Client: What surface of the target does this nanobody cover?

Consultant: It covers strands and loops of an RNA-binding S4 domain-containing protein from Erythrobacteraceae, where a hydrophobic patch adjoins two arginines. All structures and binding effects here are computed predictions, not experimental measurements.

Client: Here is the target: MSADALETIRLDRLLVYLRFARTRSVARAMIESHCLRRNAKRVMRTSENVAVGDVLTLMVGNDVRVVEVLSIPERRASPALAKSHYRELDPRG

And the starting nanobody: QVQLQESGGGLVQPGGSLRLSCAASGFTLSDYQMSWVRQAPGEGREWVSFIFSDDGGTYYADSVKGRFTIARDNVKNTLYLLMDSLKSDDTAVYYCAKIGGVSRYDGGFYWGQGTQVTVSS

The two are predicted to dock like this:
């Protein structure tokens, strides 16, 4: 649980809640592989705090996704609800 | 003001090659995550390649891996996409994109007008 901002969440928890990872263990493995970036900076720690408005670049295997966090869910969301909490960035802006 | 100007597109036969250029102004290109994006007729946009500011690492979509190379020239402040072994499926408008800044408050996307690549026999 973040202590430094009212609207933050740990990245490892957020990845699970948004369904980018099935479990906290998988989320931590993704982060520890150092292939994720928050606001253009490589994330080095699973405790990295994420706020609304942050842009995440998720490079998992041969897949890449660029997402903007719109809101922080309280728990792991259904697939449809999870998509309401982020916007996949469209290159059109 | 941020500006990105793509060029180098054109009509090419299957198996041919092109080099796309993206001249950047209003910012230092190497400070940002940069990308090439393409949009085929009637399709959504897809990420083609990235080059990352922090370590210069690269990413390529599976559909172009081994055929395309992203590169940058920091002296000319220009991003390149070198495309080899072009296929008809590569036909698209190609856009250069600047992705976010060094903080969440500098997080807007910017891109140019695009350059058309057409691969036909």
């Amino acid at each position: 649980m973040s202590a430094d901002a009212l609207e933050t969440i740990r990245l490892d928890r957020l990845l699970v809640y948004l369904r980018f990872a099935r479990t906290r263990s998988v989320a931590r493995a993704m982060i520890e592989s150092h292939c994720l970036r928050r606001n253009a900076k490589r994330v080095m720690r699973t405790s990295e705090n994420v706020a609304v408005g942050d842009v995440l670049t998720l490079m998992v295997g041969n897949d890449v996704r660029v997402v903007e966090v719109l809101s922080i869910p309280e728990r792991r969301a259904s697939p449809a609800l999870a998509k309401s909490h982020y916007r996949e960035l469209d290159p059109r802006g | 003001q941020v500006q990105l100007q793509e060029s180098g597109g054109g009509l090419v036969q299957p198996g041919g090659s092109l080099r796309l250029s993206c001249a950047a102004s209003g910012f230092t290109l190497s400070d940002y995550q940069m990308s090439w994006v393409r949009q085929a007729p009637g399709e959504g946009r897809e990420w083609v390649s990235f080059i990352f500011s922090d370590d210069g690492g690269t990413y390529y979509a599976d559909s172009v891996k081994g055929r395309f190379t992203i590169a940058r020239d920091n002296v000319k402040n220009t991003l390149y996409l070198l495309m080899d072994s072009l296929k008809s499926d590569d036909t698209a408008v190609y856009y250069c994109a600047k992705i976010g800044g060094v903080s969440r408050y500098d997080g807007g996307f910017y891109w140019g007008q695009g350059t058309q690549v057409t691969v036909s026999s």

Numbering runs sequentially along each chain, without an antibody scheme. Each round edits the parent sequence, the best binder so far. What do Val102Tyr and Phe109Ile do?

Consultant: Predicted binding is essentially unchanged, so the parent sequence stays. In CDR3, tyrosine rests against target Asn39, which valine only grazes, while isoleucine keeps phenylalanine's contact with target Leu89.

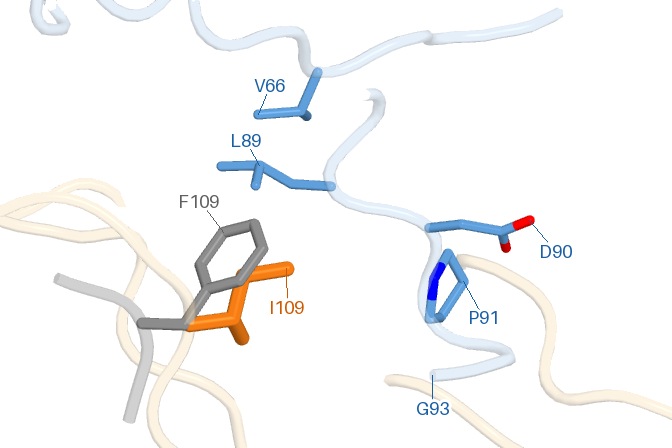
Phe109Ile near target Leu89, Asp90 and Pro91, with the old side chain gray, the new orange and target residues blue. These views use one predicted model apiece and draw its polar contacts as dashes; the text goes by what most predictions agree on, which may be fewer bonds.

Client: What about Phe50Glu with Val102Asp?

Consultant: Predicted binding is weaker. The parent's Phe50 covers target Val64 and Val66, and its Val102 brushes target Asn39. The variant cannot be placed reliably, but burying a charge against valines would plausibly be costly.

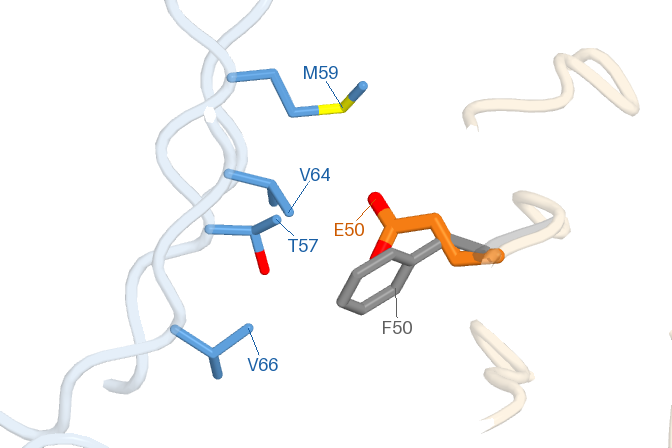
Phe50Glu overlaid on the parent pose, near target Val64 and Val66.

Client: And Asp54Gln with Tyr59Asn?

Consultant: Predicted binding is reduced, with an uncertain pose. In the parent's CDR2, Asp54 forms salt bridges with target Arg37 and Arg42, while Tyr59 lies against target Met59 and Val64. Losing either the charge or the ring could matter.

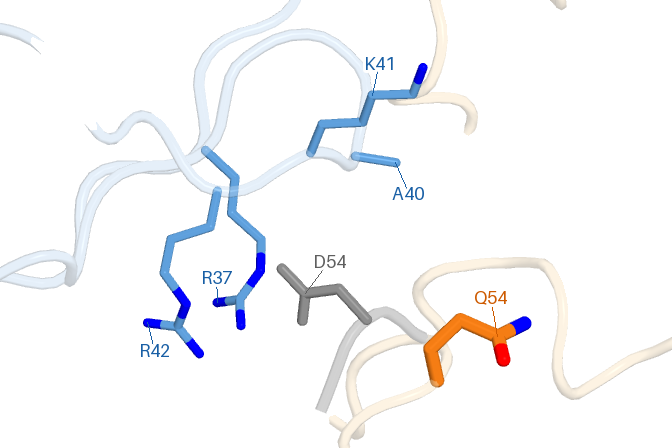
Asp54Gln overlaid on the parent pose, near target Arg37 and Arg42.

Client: How do Asp55Tyr and Val102Ala fare?

Consultant: They are predicted to be neutral and are not kept. Binder position 55 loses its salt bridges to target Arg37 and Arg42, position 102 still grazes target Asn39, and binder Gln33 gains contact with target Ala40. Those bridges seem dispensable here.

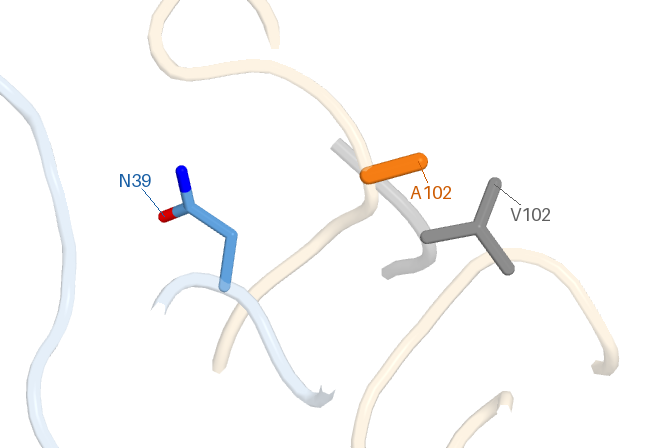
Val102Ala beside target Asn39.

Client: What happens with Gly57Ser and Tyr105Leu?

Consultant: Predicted binding is improved, and both enter the parent sequence. Serine's hydroxyl hydrogen-bonds to target Arg37, where glycine has no lasting contact. Neither residue at binder position 105 engages steadily at this stage. The new bond may explain the gain, though neither edit is tested alone.

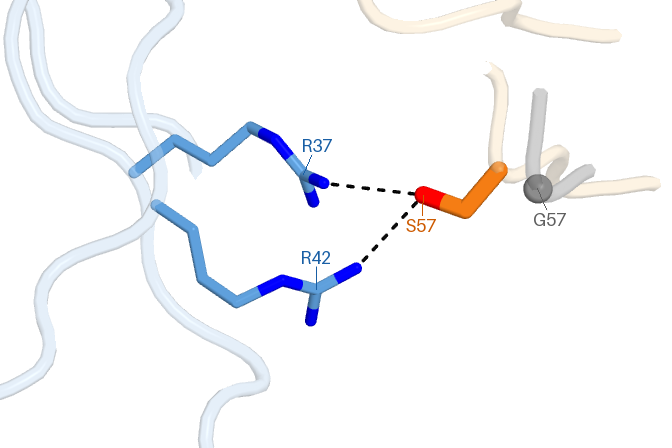
Gly57Ser beside target Arg37 and Arg42.

Client: And Phe52Tyr with Asp55Gln?

Consultant: The pair is predicted to be strongly deleterious. The parent's Phe52 meets target Arg37, Thr57 and Met59, and its Asp55 pairs with both target arginines. No dependable pose emerges, but since losing Asp55 is tolerated in an earlier round, the added hydroxyl may fit poorly.

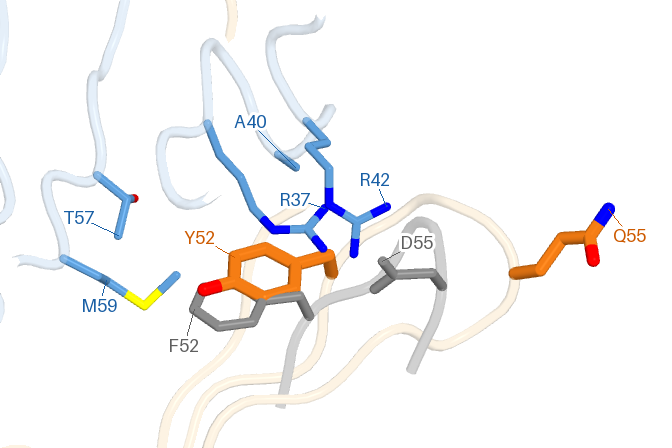
Phe52Tyr and Asp55Gln near target Arg37, Arg42, Thr57 and Met59.

Client: What does Gly100Ala do alone?

Consultant: It is predicted to be beneficial and is carried forward. Glycine only skims target Val55, whereas alanine sits against target Asn39 and Val55, suggesting that its methyl fills a small gap. Binder Tyr95 also gains contact with target Arg92.

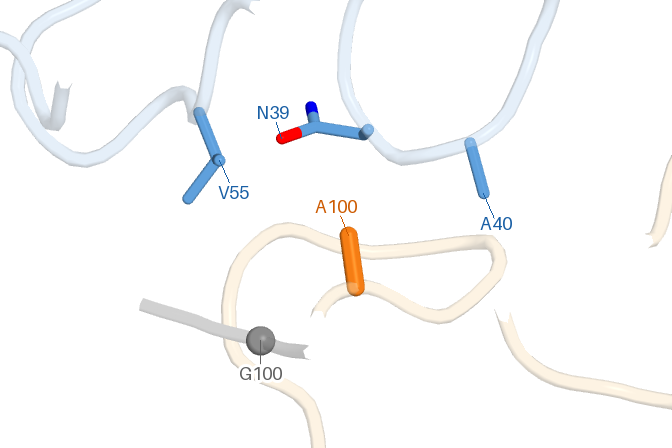
Gly100Ala among target Asn39, Ala40 and Val55.

Client: How about Ser30Arg with Ser103Asn?

Consultant: Predicted binding is stronger, and both join the parent sequence. Neither position touches the target steadily, before or after. Binder Arg104 gains a hydrogen bond to the backbone of target Val52, while binder Tyr95 loses one to target Arg92, so the benefit may be indirect.

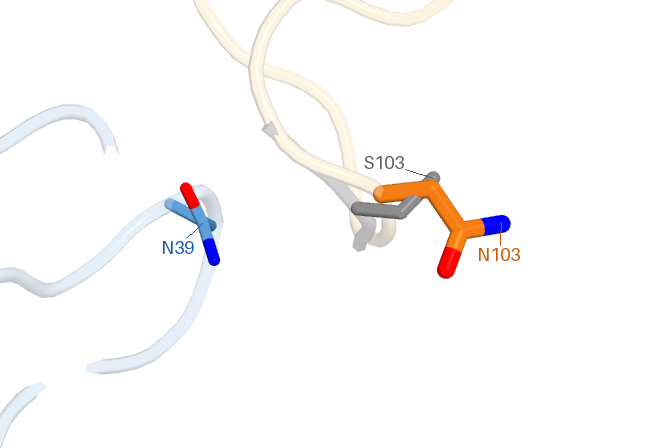
Ser103Asn near target Asn39.

Client: What comes of Phe52Leu and Tyr59Leu?

Consultant: Predicted binding is greatly reduced. Binder position 52 trades target Met59 for Ala40 and Arg42, and position 59 trades target Val64 for Arg37. Binder Asp54 also loses its bridge to target Arg37 and its bond to the target Arg42 backbone. The rings may help hold CDR2 in place.

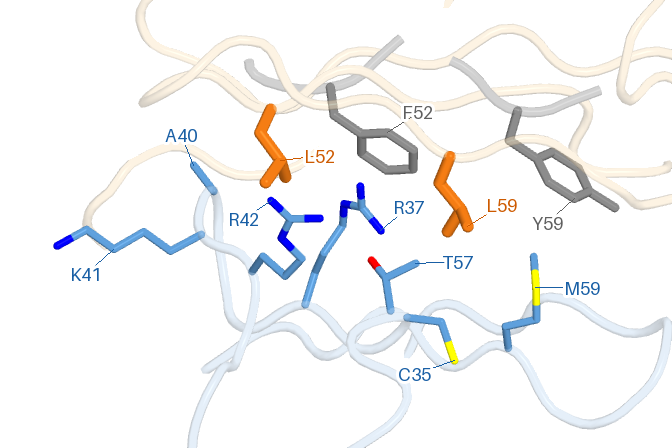
Phe52Leu and Tyr59Leu near target Arg37, Ala40, Arg42 and Met59.

Client: And Asp55Tyr with Phe109Glu?

Consultant: They are predicted to be very damaging, leaving the pose unresolved. The parent's Asp55 bridges the target arginines, and its Phe109 now spans target Leu89, Asp90 and Pro91. Asp55Tyr is tolerated in an earlier pairing, so suspicion falls on putting glutamate beside hydrophobic and acidic residues.

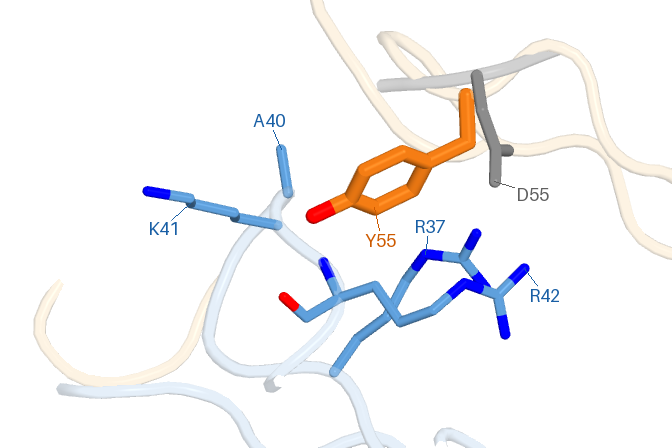
Asp55Tyr overlaid on the parent pose, near target Arg37 and Arg42.

Client: What about Gly101Met?

Consultant: Predicted binding is much weaker. Methionine reaches target Asn39, but glycine's backbone-to-backbone hydrogen bond with target Ala40 disappears. Binder Ala100 loses target Asn39, and binder Arg104 its bond to target Val52. The bulk probably displaces CDR3.

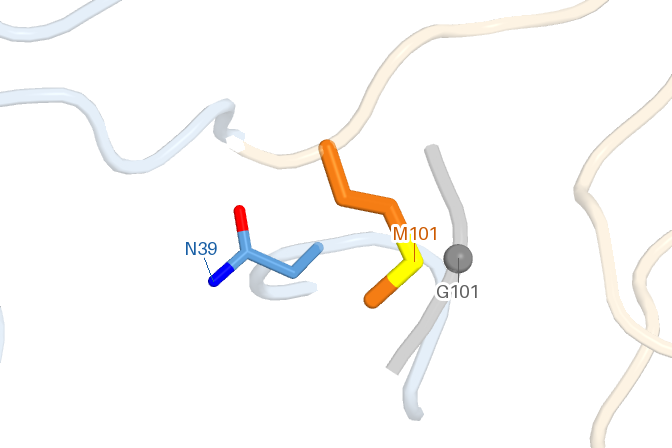
Gly101Met beside target Asn39, with the old binder overlaid on the new pose.

Client: How does a round with Phe52Leu and Arg104Ser go?

Consultant: Predicted binding is sharply reduced, with no trustworthy pose. The parent's Phe52 contacts target Arg37 and Met59, while its Arg104 bonds to target Val52 and forms a salt bridge with target Asp54. Serine lacks that reach and charge, though either edit could be responsible.

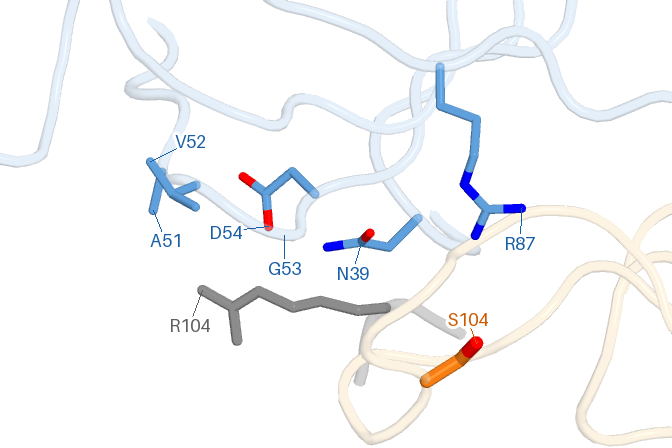
Arg104Ser overlaid on the parent pose, near target Val52, Gly53 and Asp54.

Client: And Tyr59Met with Phe109Met?

Consultant: Together they are predicted to be highly deleterious. Binder position 59 keeps its partners and adds target Cys35, but position 109 retains only target Pro91. Binder Arg45 also loses its salt bridge to target Asp90. Flexible chains may substitute poorly for flat rings.

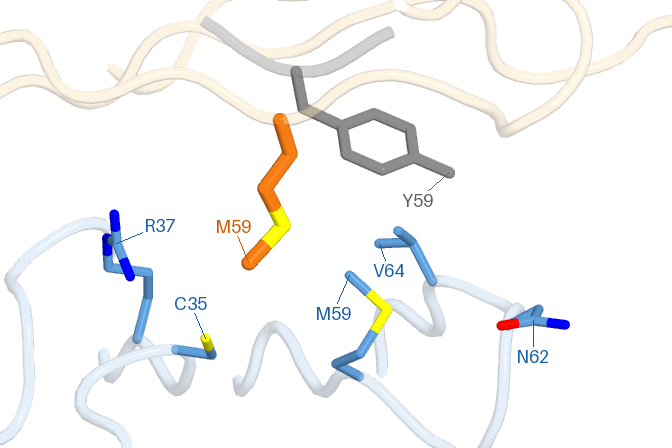
Tyr59Met near target Cys35, Met59 and Val64.

Client: What do Tyr59Ser and Phe109Tyr do?

Consultant: Predicted binding is far weaker. Serine keeps target Met59 but misses Val64. The new tyrosine keeps target Leu89 and Asp90 and hydrogen-bonds to the latter's backbone, but loses target Pro91. Lost hydrophobic contact may outweigh that bond.

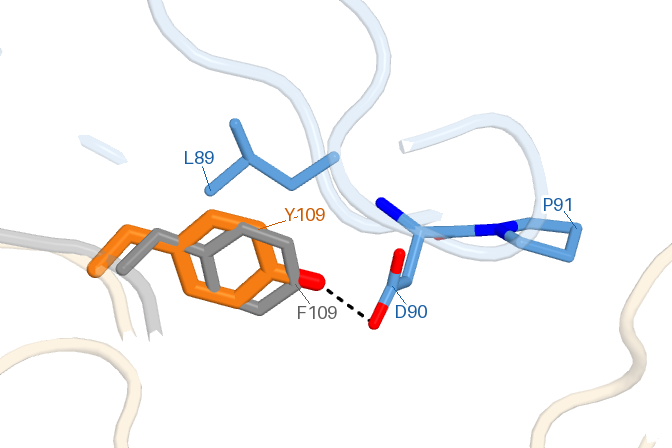
Phe109Tyr beside target Leu89, Asp90 and Pro91.

Client: How about Phe52Ile with Gly101Pro?

Consultant: This is predicted to be severely damaging, and the variant's placement is uncertain. Isoleucine removes the ring lying against target Arg37 and Met59. Proline restricts the backbone and lacks an amide hydrogen, which could disrupt the bond glycine makes with target Ala40.

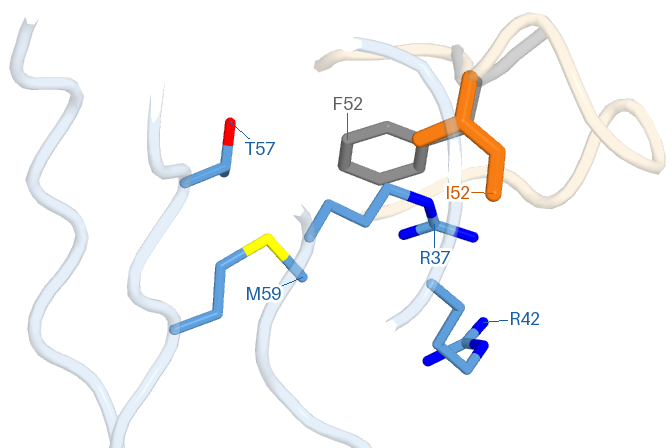
Phe52Ile overlaid on the parent pose, near target Arg37 and Met59.

Client: And Tyr59Val by itself?

Consultant: Predicted binding is greatly reduced. Tyrosine spans target Met59 and Val64, while valine reaches only the methionine. This isolated edit suggests that the position needs reach as well as hydrophobicity.

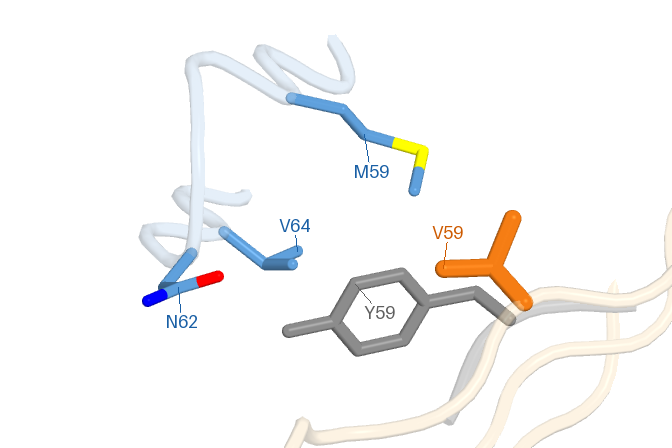
Tyr59Val near target Met59, Asn62 and Val64.

Client: What happens with Ser57Asp and Phe109Leu?

Consultant: Predicted binding is weaker. Aspartate replaces serine's hydrogen bonds to target Arg37 and Arg42 with salt bridges, but leucine holds only target Leu89, losing Asp90 and Pro91. Binder Gly101 also loses its bond to target Ala40. The bridges apparently do not compensate.

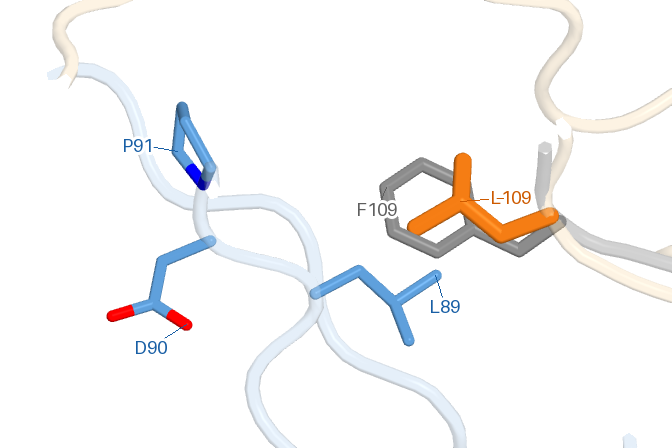
Phe109Leu beside target Leu89, Asp90 and Pro91.

Client: Which design is best overall?

Consultant: The one carrying Ser30Arg, Gly57Ser, Gly100Ala, Ser103Asn and Tyr105Leu. Its predicted binding is much stronger than at the start, with moderate confidence in the modelled interface. Its sequence is: QVQLQESGGGLVQPGGSLRLSCAASGFTLRDYQMSWVRQAPGEGREWVSFIFSDDGSTYYADSVKGRFTIARDNVKNTLYLLMDSLKSDDTAVYYCAKIAGVNRLDGGFYWGQGTQVTVSS

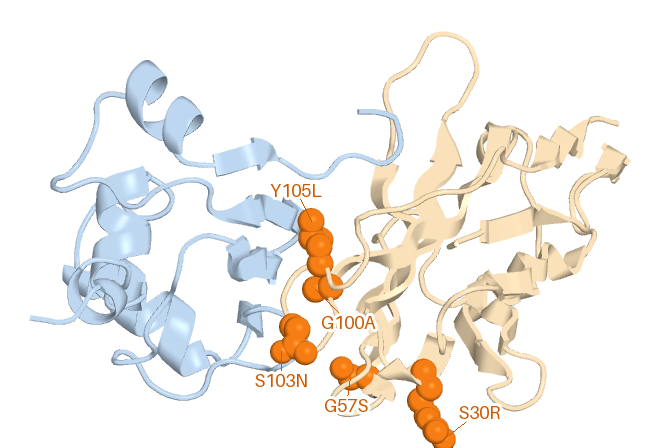
The final complex, with the target pale blue, the binder pale orange and side chains that differ from the start as orange spheres.

Client: So what does this target want from a binder?

Consultant: The predictions favor aromatic cover: binder Trp47, Phe50, Phe52 and Tyr59 over the patch of target Met59, Val64 and Val66, and binder Phe109 and Trp111 around target Pro91. They favor acidic and hydroxyl partners for target Arg37 and Arg42, supplied by binder Asp54, Ser57 and the more replaceable Asp55. Binder Arg45 and Arg104 complement target Asp90 and Asp54, respectively. Near target Asn39 and Ala40, small binder residues fare best: alanine at 100 and glycine at 101.

The clearest things to avoid are bulk at binder position 101 and a short side chain at 59. Replacing binder Phe52 or putting acids against hydrophobic patches also looks unfavorable, although that evidence comes only from paired edits.